Client: What surface does this minibinder cover on my target, a DUF4840 domain-containing protein from Cyclobacteriaceae?

Target: MKNKHLLFSLMSFLLLAMTACQDDQEEPARFFYGNYNLQAIAMDQPIALTNSGESSQDFLVQLEGLISSQNNRMTFVEDIDDQMFFAFYSPTVLTEQGGVPIVRFAAENVVLKVELDDATDQFQIIEQLPSVVEFGEIVSIKLLDQLTLEVTLNQSLYDFSDNEWKDVVVDYQFVRGPIST

Starting binder: SEEEKRRKIQYYYDLYLKIVKTRMEDVPNVTIDIQPVVNDDGTATFYAFLDSPALKDPLDKILKMRAQL

Folding the sequences together gives this model.
């Protein structure tokens, strides 16, 4: 496809036709199915995510080398209901002997059953597996362009700059593409 | 009921297998083995064990997915 705005328009049109004639079409033009790579994680305020790090709004740069690339993906599959599988990162703060806190990040994997709302370019969450996750809530999923999905979370994150837990709006950006490794 | 739990496990197994196959579509010669584990809290954890010459980091060889039964 030569123009991503044109492809997006065609895919939106096909989605509307599908609601009228479900199950009788081969859906070759579903551009948003497949693998996405994590491009960025941005915070709505500066946070120092590690004890030795500078405070910034760039979540992903602060965790470079601390997280596995296998979890830096989203996979969107067609099934009975459209399904997204991805991880977001949740902190665990431990106090070691000697009183100096350290942080570890764990990947929180979710599967979401979704439906695209063409009027808003947002996917509505129909079902979440697991239904409850710790340290975060998925607030929105937006189709920013034909290659980019933005997942917004409310997360509780520990800020080492002042040693407080903070409620942070966190944006994950996933860009369509093959696995980079 | 135990019968409903077995059917849910099969449903989630098939779903996660499809997800993992899609995720690994660019990885050559991958072997996928999904093992469900029923937990005491009414959930099941699905461990996907992945093996391929292209996967070098041991941490990249395991995915974990959890579902309510």
């Amino acid at each position: 496809m030569k123009n991503k705005h044109l492809l997006f328009s065609l895919m939106s049109f096909l989605l509307l036709a599908m609601t009228a004639c479900q199950d009788d079409q081969e859906e070759p033009a579903r551009f948003f199915y497949g693998n996405y790579n994590l491009q960025a994680i941005a915070m709505d305020q500066p946070i120092a995510l590690t004890n030795s790090g500078e405070s910034s709004q760039d979540f992903l740069v602060q965790l470079e080398g601390l997280i596995s690339s296998q979890n830096n993906r989203m996979t969107f599959v067609e099934d009975i209901d459209d399904q997204m599988f991805f991880a977001f990162y949740s902190p665990t703060v431990l106090t070691e002997q000697g009183g100096v806190p350290i942080v570890r990040f764990a990947a929180e994997n979710v599967v979401l059953k979704v439906e695209l709302d063409d009027a808003t370019d947002q996917f509505q969450i129909i079902e979440q597996l697991p239904s409850v996750v710790e340290f975060g809530e998925i607030v929105s999923i937006k189709l920013l362009d034909q290659l980019t999905l933005e997942v917004t979370l409310n997360q509780s994150l520990y800020d080492f700059s002042d040693n407080e837990w903070k409620d942070v709006v966190v944006d994950y950006q996933f860009v369509r593409g093959p696995i980079s490794t | 009921s135990e019968e409903e739990k077995r059917r849910k496990i099969q449903y989630y197994y098939d779903l996660y297998l499809k997800i993992v196959k899609t995720r690994m579509e660019d990885v050559p010669n991958v072997t996928i083995d999904i093992q469900p584990v029923v937990n005491d809290d009414g959930t099941a954890t699905f461990y996907a064990f992945l093996d391929s010459p292209a996967l070098k980091d041991p941490l990249d060889k395991i995915l974990k997915m959890r579902a309510q039964l």

Consultant: It covers a strand surface containing the target's T75, V77, F85 and V111, bordered by loops and a helical stretch at Q70. The binder's first helix lies across it, with a loop and the third strand alongside. All structures and outcomes here are computed, so real binding may differ.

Client: What does R23Q do in the binder's first helix?

Consultant: Predicted binding is much weaker. Arginine hydrogen-bonds to the target's T75 and the backbone of Q70, R73 and F85, while packing against R73, T75 and F85. With glutamine, no reliable pose emerges. The shorter, neutral side chain probably cannot span that network.

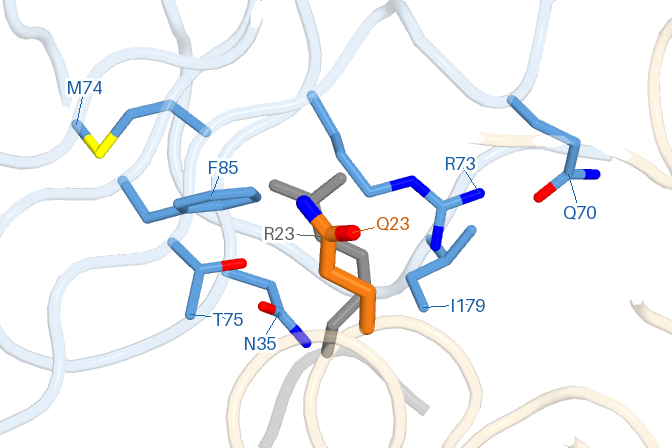
R23Q, with the old side chain gray, the new one orange and target residues, including Q70, R73, T75 and F85, blue. Each close-up shows one of several predicted models, with close polar atoms joined by dashes; some don't hold up in repeat predictions, and the text doesn't count them.

Client: And L15F, earlier in that helix?

Consultant: It underperforms in silico. Leucine rests against the target's Q83. Phenylalanine also reaches I80 and V111, but the binder shifts, and its Y12 and I19 lose the target's L129 and V111, respectively. The ring may displace its neighbors, offsetting the contacts gained.

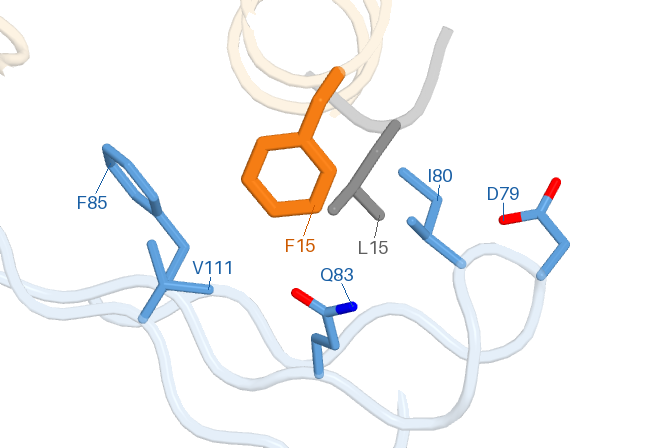
L15F beside the target's I80, Q83 and V111.

Client: How about L63I, on the third strand?

Consultant: Predicted affinity is lower. Leucine touches the target's Q70, and isoleucine touches both Q70 and F85, so the contacts do not explain the decline. The starting design remains the reference.

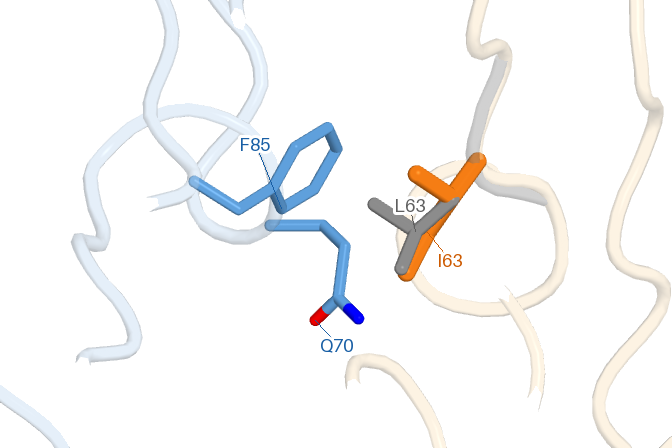
L63I near the target's Q70 and F85, with the old binder laid onto the new pose.

Client: What happens with E25I, in the loop after the first helix?

Consultant: It is expected to hurt badly. Glutamate only grazes the target's N35, yet isoleucine leaves the binder without a dependable pose. So faint a contact hardly accounts for that. Perhaps a branched, hydrophobic side chain disturbs the loop's shape.

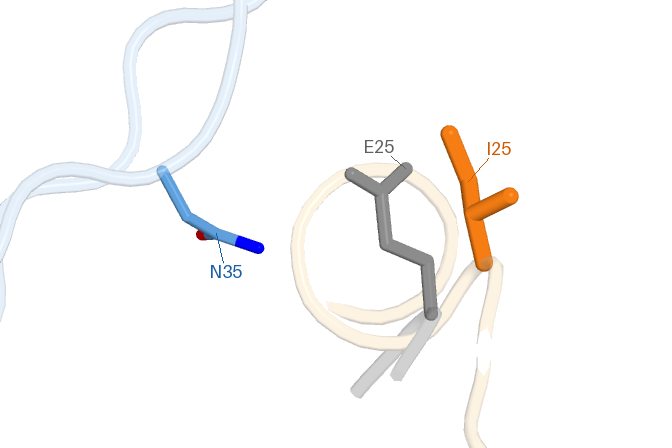
E25I near the target's N35, with the variant laid onto the earlier design's pose.

Client: What about Y16F, in the first helix?

Consultant: Predicted binding is stronger, and this design becomes the reference. Tyrosine packs against the target's V111, whereas phenylalanine meets F85. Removing the hydroxyl plausibly suits these nonpolar neighbors. The binder's Y11 and K18 also settle against the target's I80 and V77, respectively, although its I19 loses V111 and K18 gives up a backbone hydrogen bond to E78.

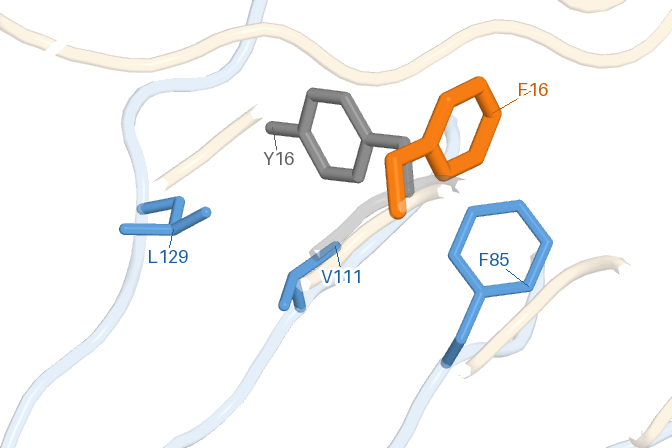
Y16F among the target's F85, V111 and L129.

Client: With F16 in place, how does K64I fare on the third strand?

Consultant: Predicted affinity is about the same. Both residues hydrogen-bond to the target's N109 through their own backbone, which probably explains why the side chain can change so much. The reference keeps lysine.

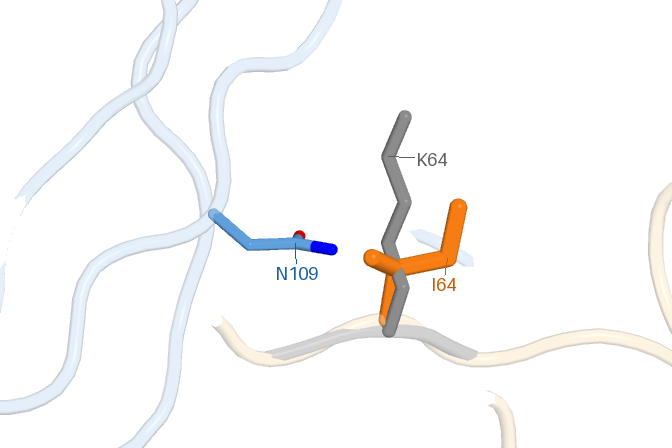
K64I beside the target's N109.

Client: And Y11K, in the first helix?

Consultant: It performs on a par with the reference in silico. Tyrosine leans on the target's I80, while lysine finds no lasting partner. The binder's L15 and K18 pick up contacts with the same target loop, which may compensate.

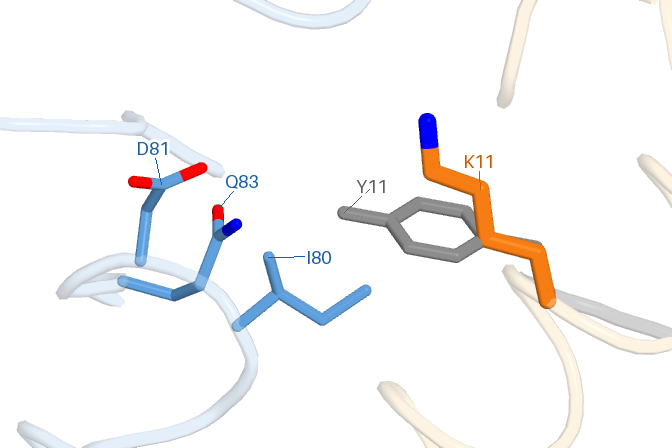
Y11K near the target's I80, D81 and Q83.

Client: What about the opposite charge, Y11E?

Consultant: Again, little change is expected. Glutamate also loses the target's I80 without making a stable contact of its own. Since either charge is tolerated, the tyrosine packing appears dispensable. Neither mutation is carried forward.

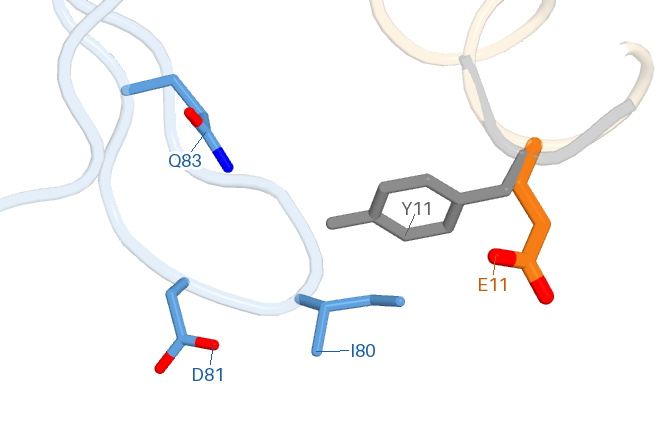
Y11E near the target's I80, D81 and Q83.

Client: What does R23I do?

Consultant: It is expected to hurt. Isoleucine packs against the target's R73, T75 and F85, but cannot form arginine's hydrogen bonds to T75 and the backbone of Q70 and F85. The binder's F16 and I19 also lose packing. Taken with glutamine, this suggests the site wants both reach and hydrogen-bond donors, which arginine combines.

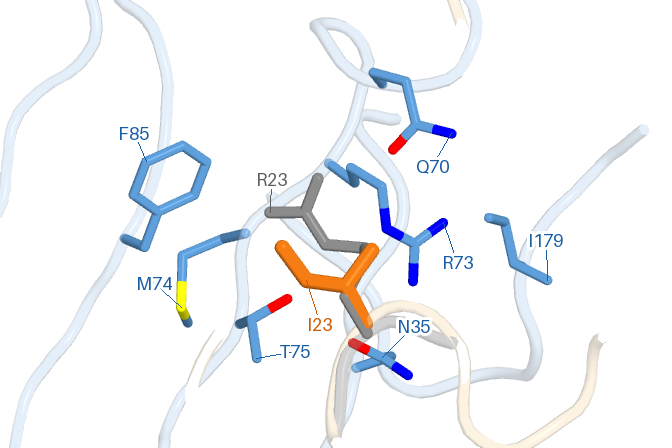
R23I among the target's Q70, R73, T75 and F85.

Client: How does L59S fare, in the loop before the third strand?

Consultant: Predicted binding is essentially unchanged. Leucine only brushes the target's S68 and Q70, and serine just skims S68. There seems to be little hydrophobic packing to lose, and the reference stays as it is.

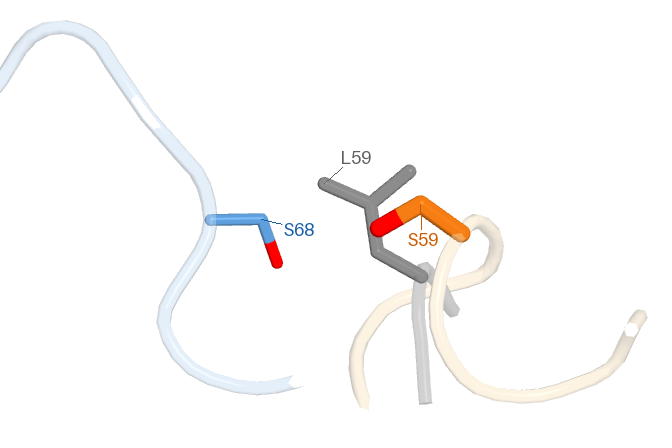
L59S near the target's S68.

Client: And L63F, on the third strand?

Consultant: In silico, it roughly matches the reference. Leucine now sits against the target's F85, and phenylalanine touches both F85 and Q70. Isoleucine reaches the same pair yet underperforms, so shape may matter, with branching close to the backbone fitting less well. Leucine stays.

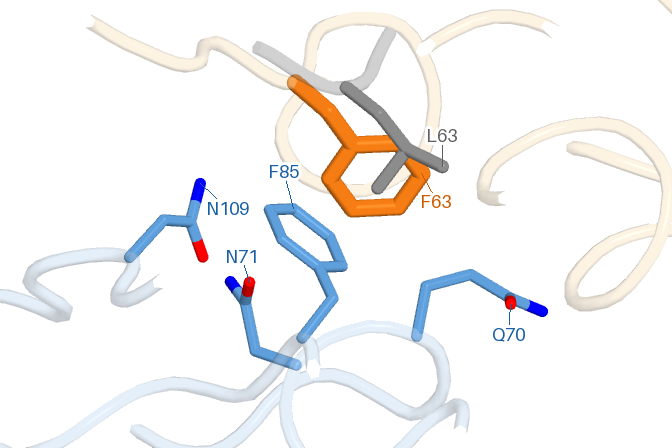
L63F near the target's Q70, N71, F85 and N109.

Client: What about the binder's Q68W, farther along that strand?

Consultant: It is expected to make little difference. Glutamine scarcely meets the target's P130, whereas tryptophan packs against it, as does the binder's R66 in this design. Aromatic rings often pair well with proline, but this contact may be too peripheral to matter. The mutation is not kept.

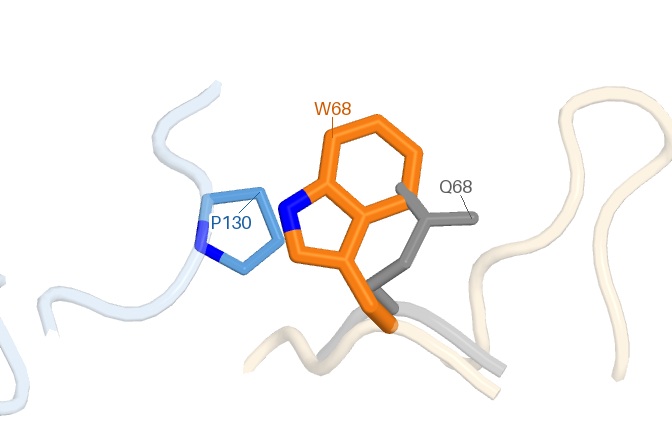
Q68W beside the target's P130.

Client: What happens with I19V, in the first helix?

Consultant: Predicted affinity is far lower. Valine touches the same target residues as isoleucine, T75, V77 and F85, although the binder's M65 loses the target's L129. With one carbon fewer, valine probably fills this central space less snugly. Keeping the same neighbors need not mean keeping the same fit.

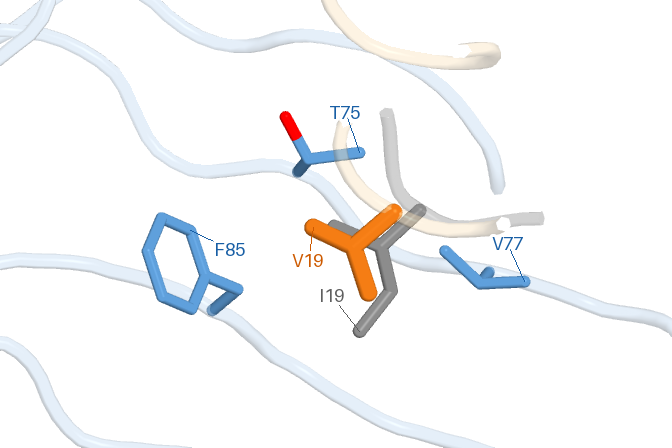
I19V against the target's T75, V77 and F85.

Client: How about L59K, in the loop?

Consultant: This design outperforms the reference in silico and replaces it. Lysine packs against the target's S68, which leucine and serine only graze. The binder's I19 regains the target's V111, and its R23 adds contacts with N35 and T75, though the third strand loses some packing. A long side chain with a polar tip may suit this polar edge and help seat the helix.

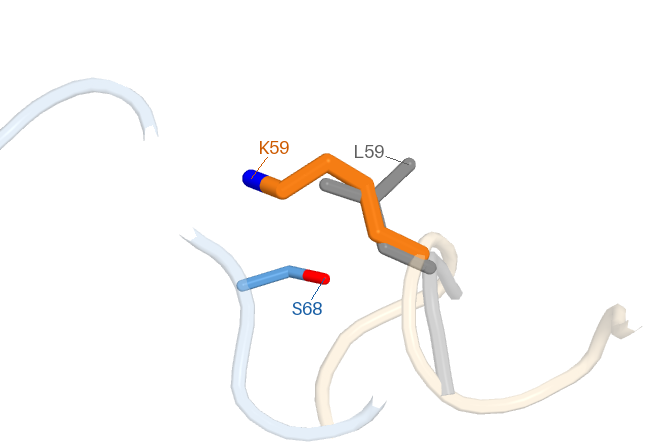
L59K beside the target's S68.

Client: With F16 and K59 in place, what does D60N do next door?

Consultant: Predicted binding is weaker. Aspartate hydrogen-bonds to the target's S69 and, through its own backbone, to Q70. Asparagine still packs against Q70 but loses both bonds, and the binder's R23 loses bonds to the target's N35 and Q70. The charged carboxylate is probably the better acceptor for holding this loop in place.

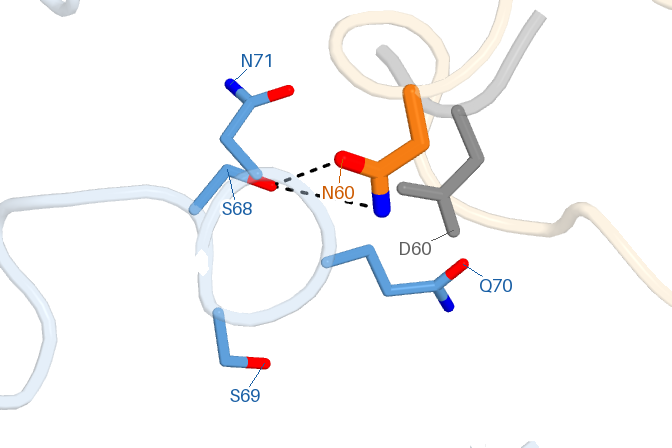
D60N near the target's S68, S69, Q70 and N71.

Client: And T22L, in the first helix?

Consultant: It underperforms by a wide margin in silico. Threonine nestles against the target's T75 and V77. Leucine keeps T75 and the backbone hydrogen bond to N35, but trades V77 for G34. The binder's K18, I19 and R23 all lose contacts, suggesting that the extra bulk pushes the helix out of position.

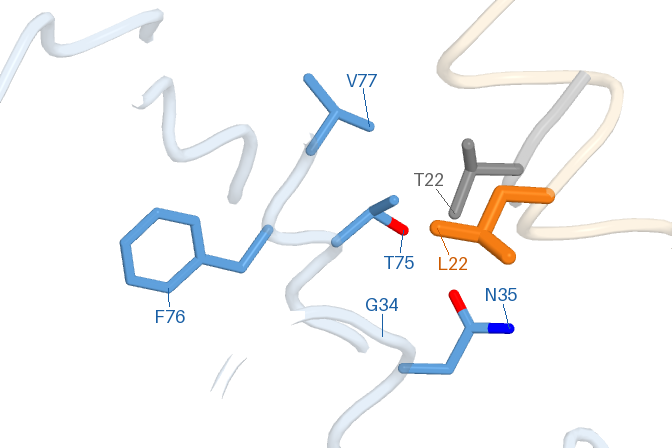
T22L among the target's G34, N35, T75 and V77.

Client: Which design is best overall?

Consultant: The one carrying Y16F and L59K. Its predicted binding is much stronger than the starting design's, and its interface is modelled with confidence.

Final binder: SEEEKRRKIQYYYDLFLKIVKTRMEDVPNVTIDIQPVVNDDGTATFYAFLDSPALKDPKDKILKMRAQL

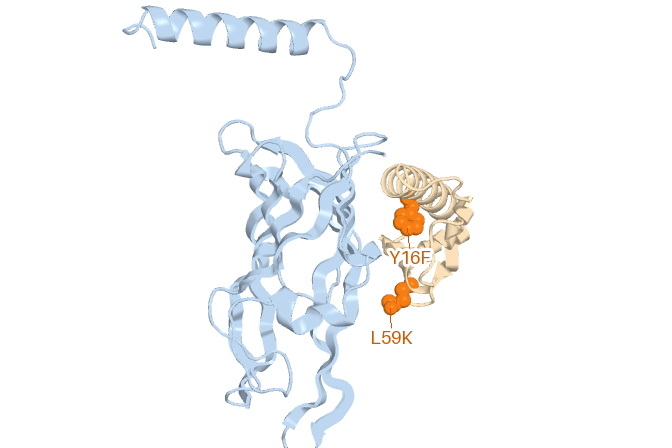
The final complex, with the target pale blue, the binder pale orange and the side chains that differ from the start as orange spheres.

Client: So what does this target want from a binder?

Consultant: The predictions favor a helix fitted closely to the target's T75, V77, F85 and V111. On the binder, that means phenylalanine at 16, isoleucine at 19 and a compact threonine at 22, with arginine at 23 hydrogen-bonding to the target's backbone. At the polar edge formed by the target's S68, S69 and Q70, they favor lysine at binder position 59 and aspartate at 60. Position 63 accepts leucine or phenylalanine, while 11, 64 and 68 tolerate the mutations tried.

They argue against adding bulk at 15 or 22, shrinking 19, replacing the arginine at 23, neutralizing 60, or putting isoleucine at 25 or 63. On this surface, a close fit and well-placed hydrogen bonds appear to count for more than extra contacts.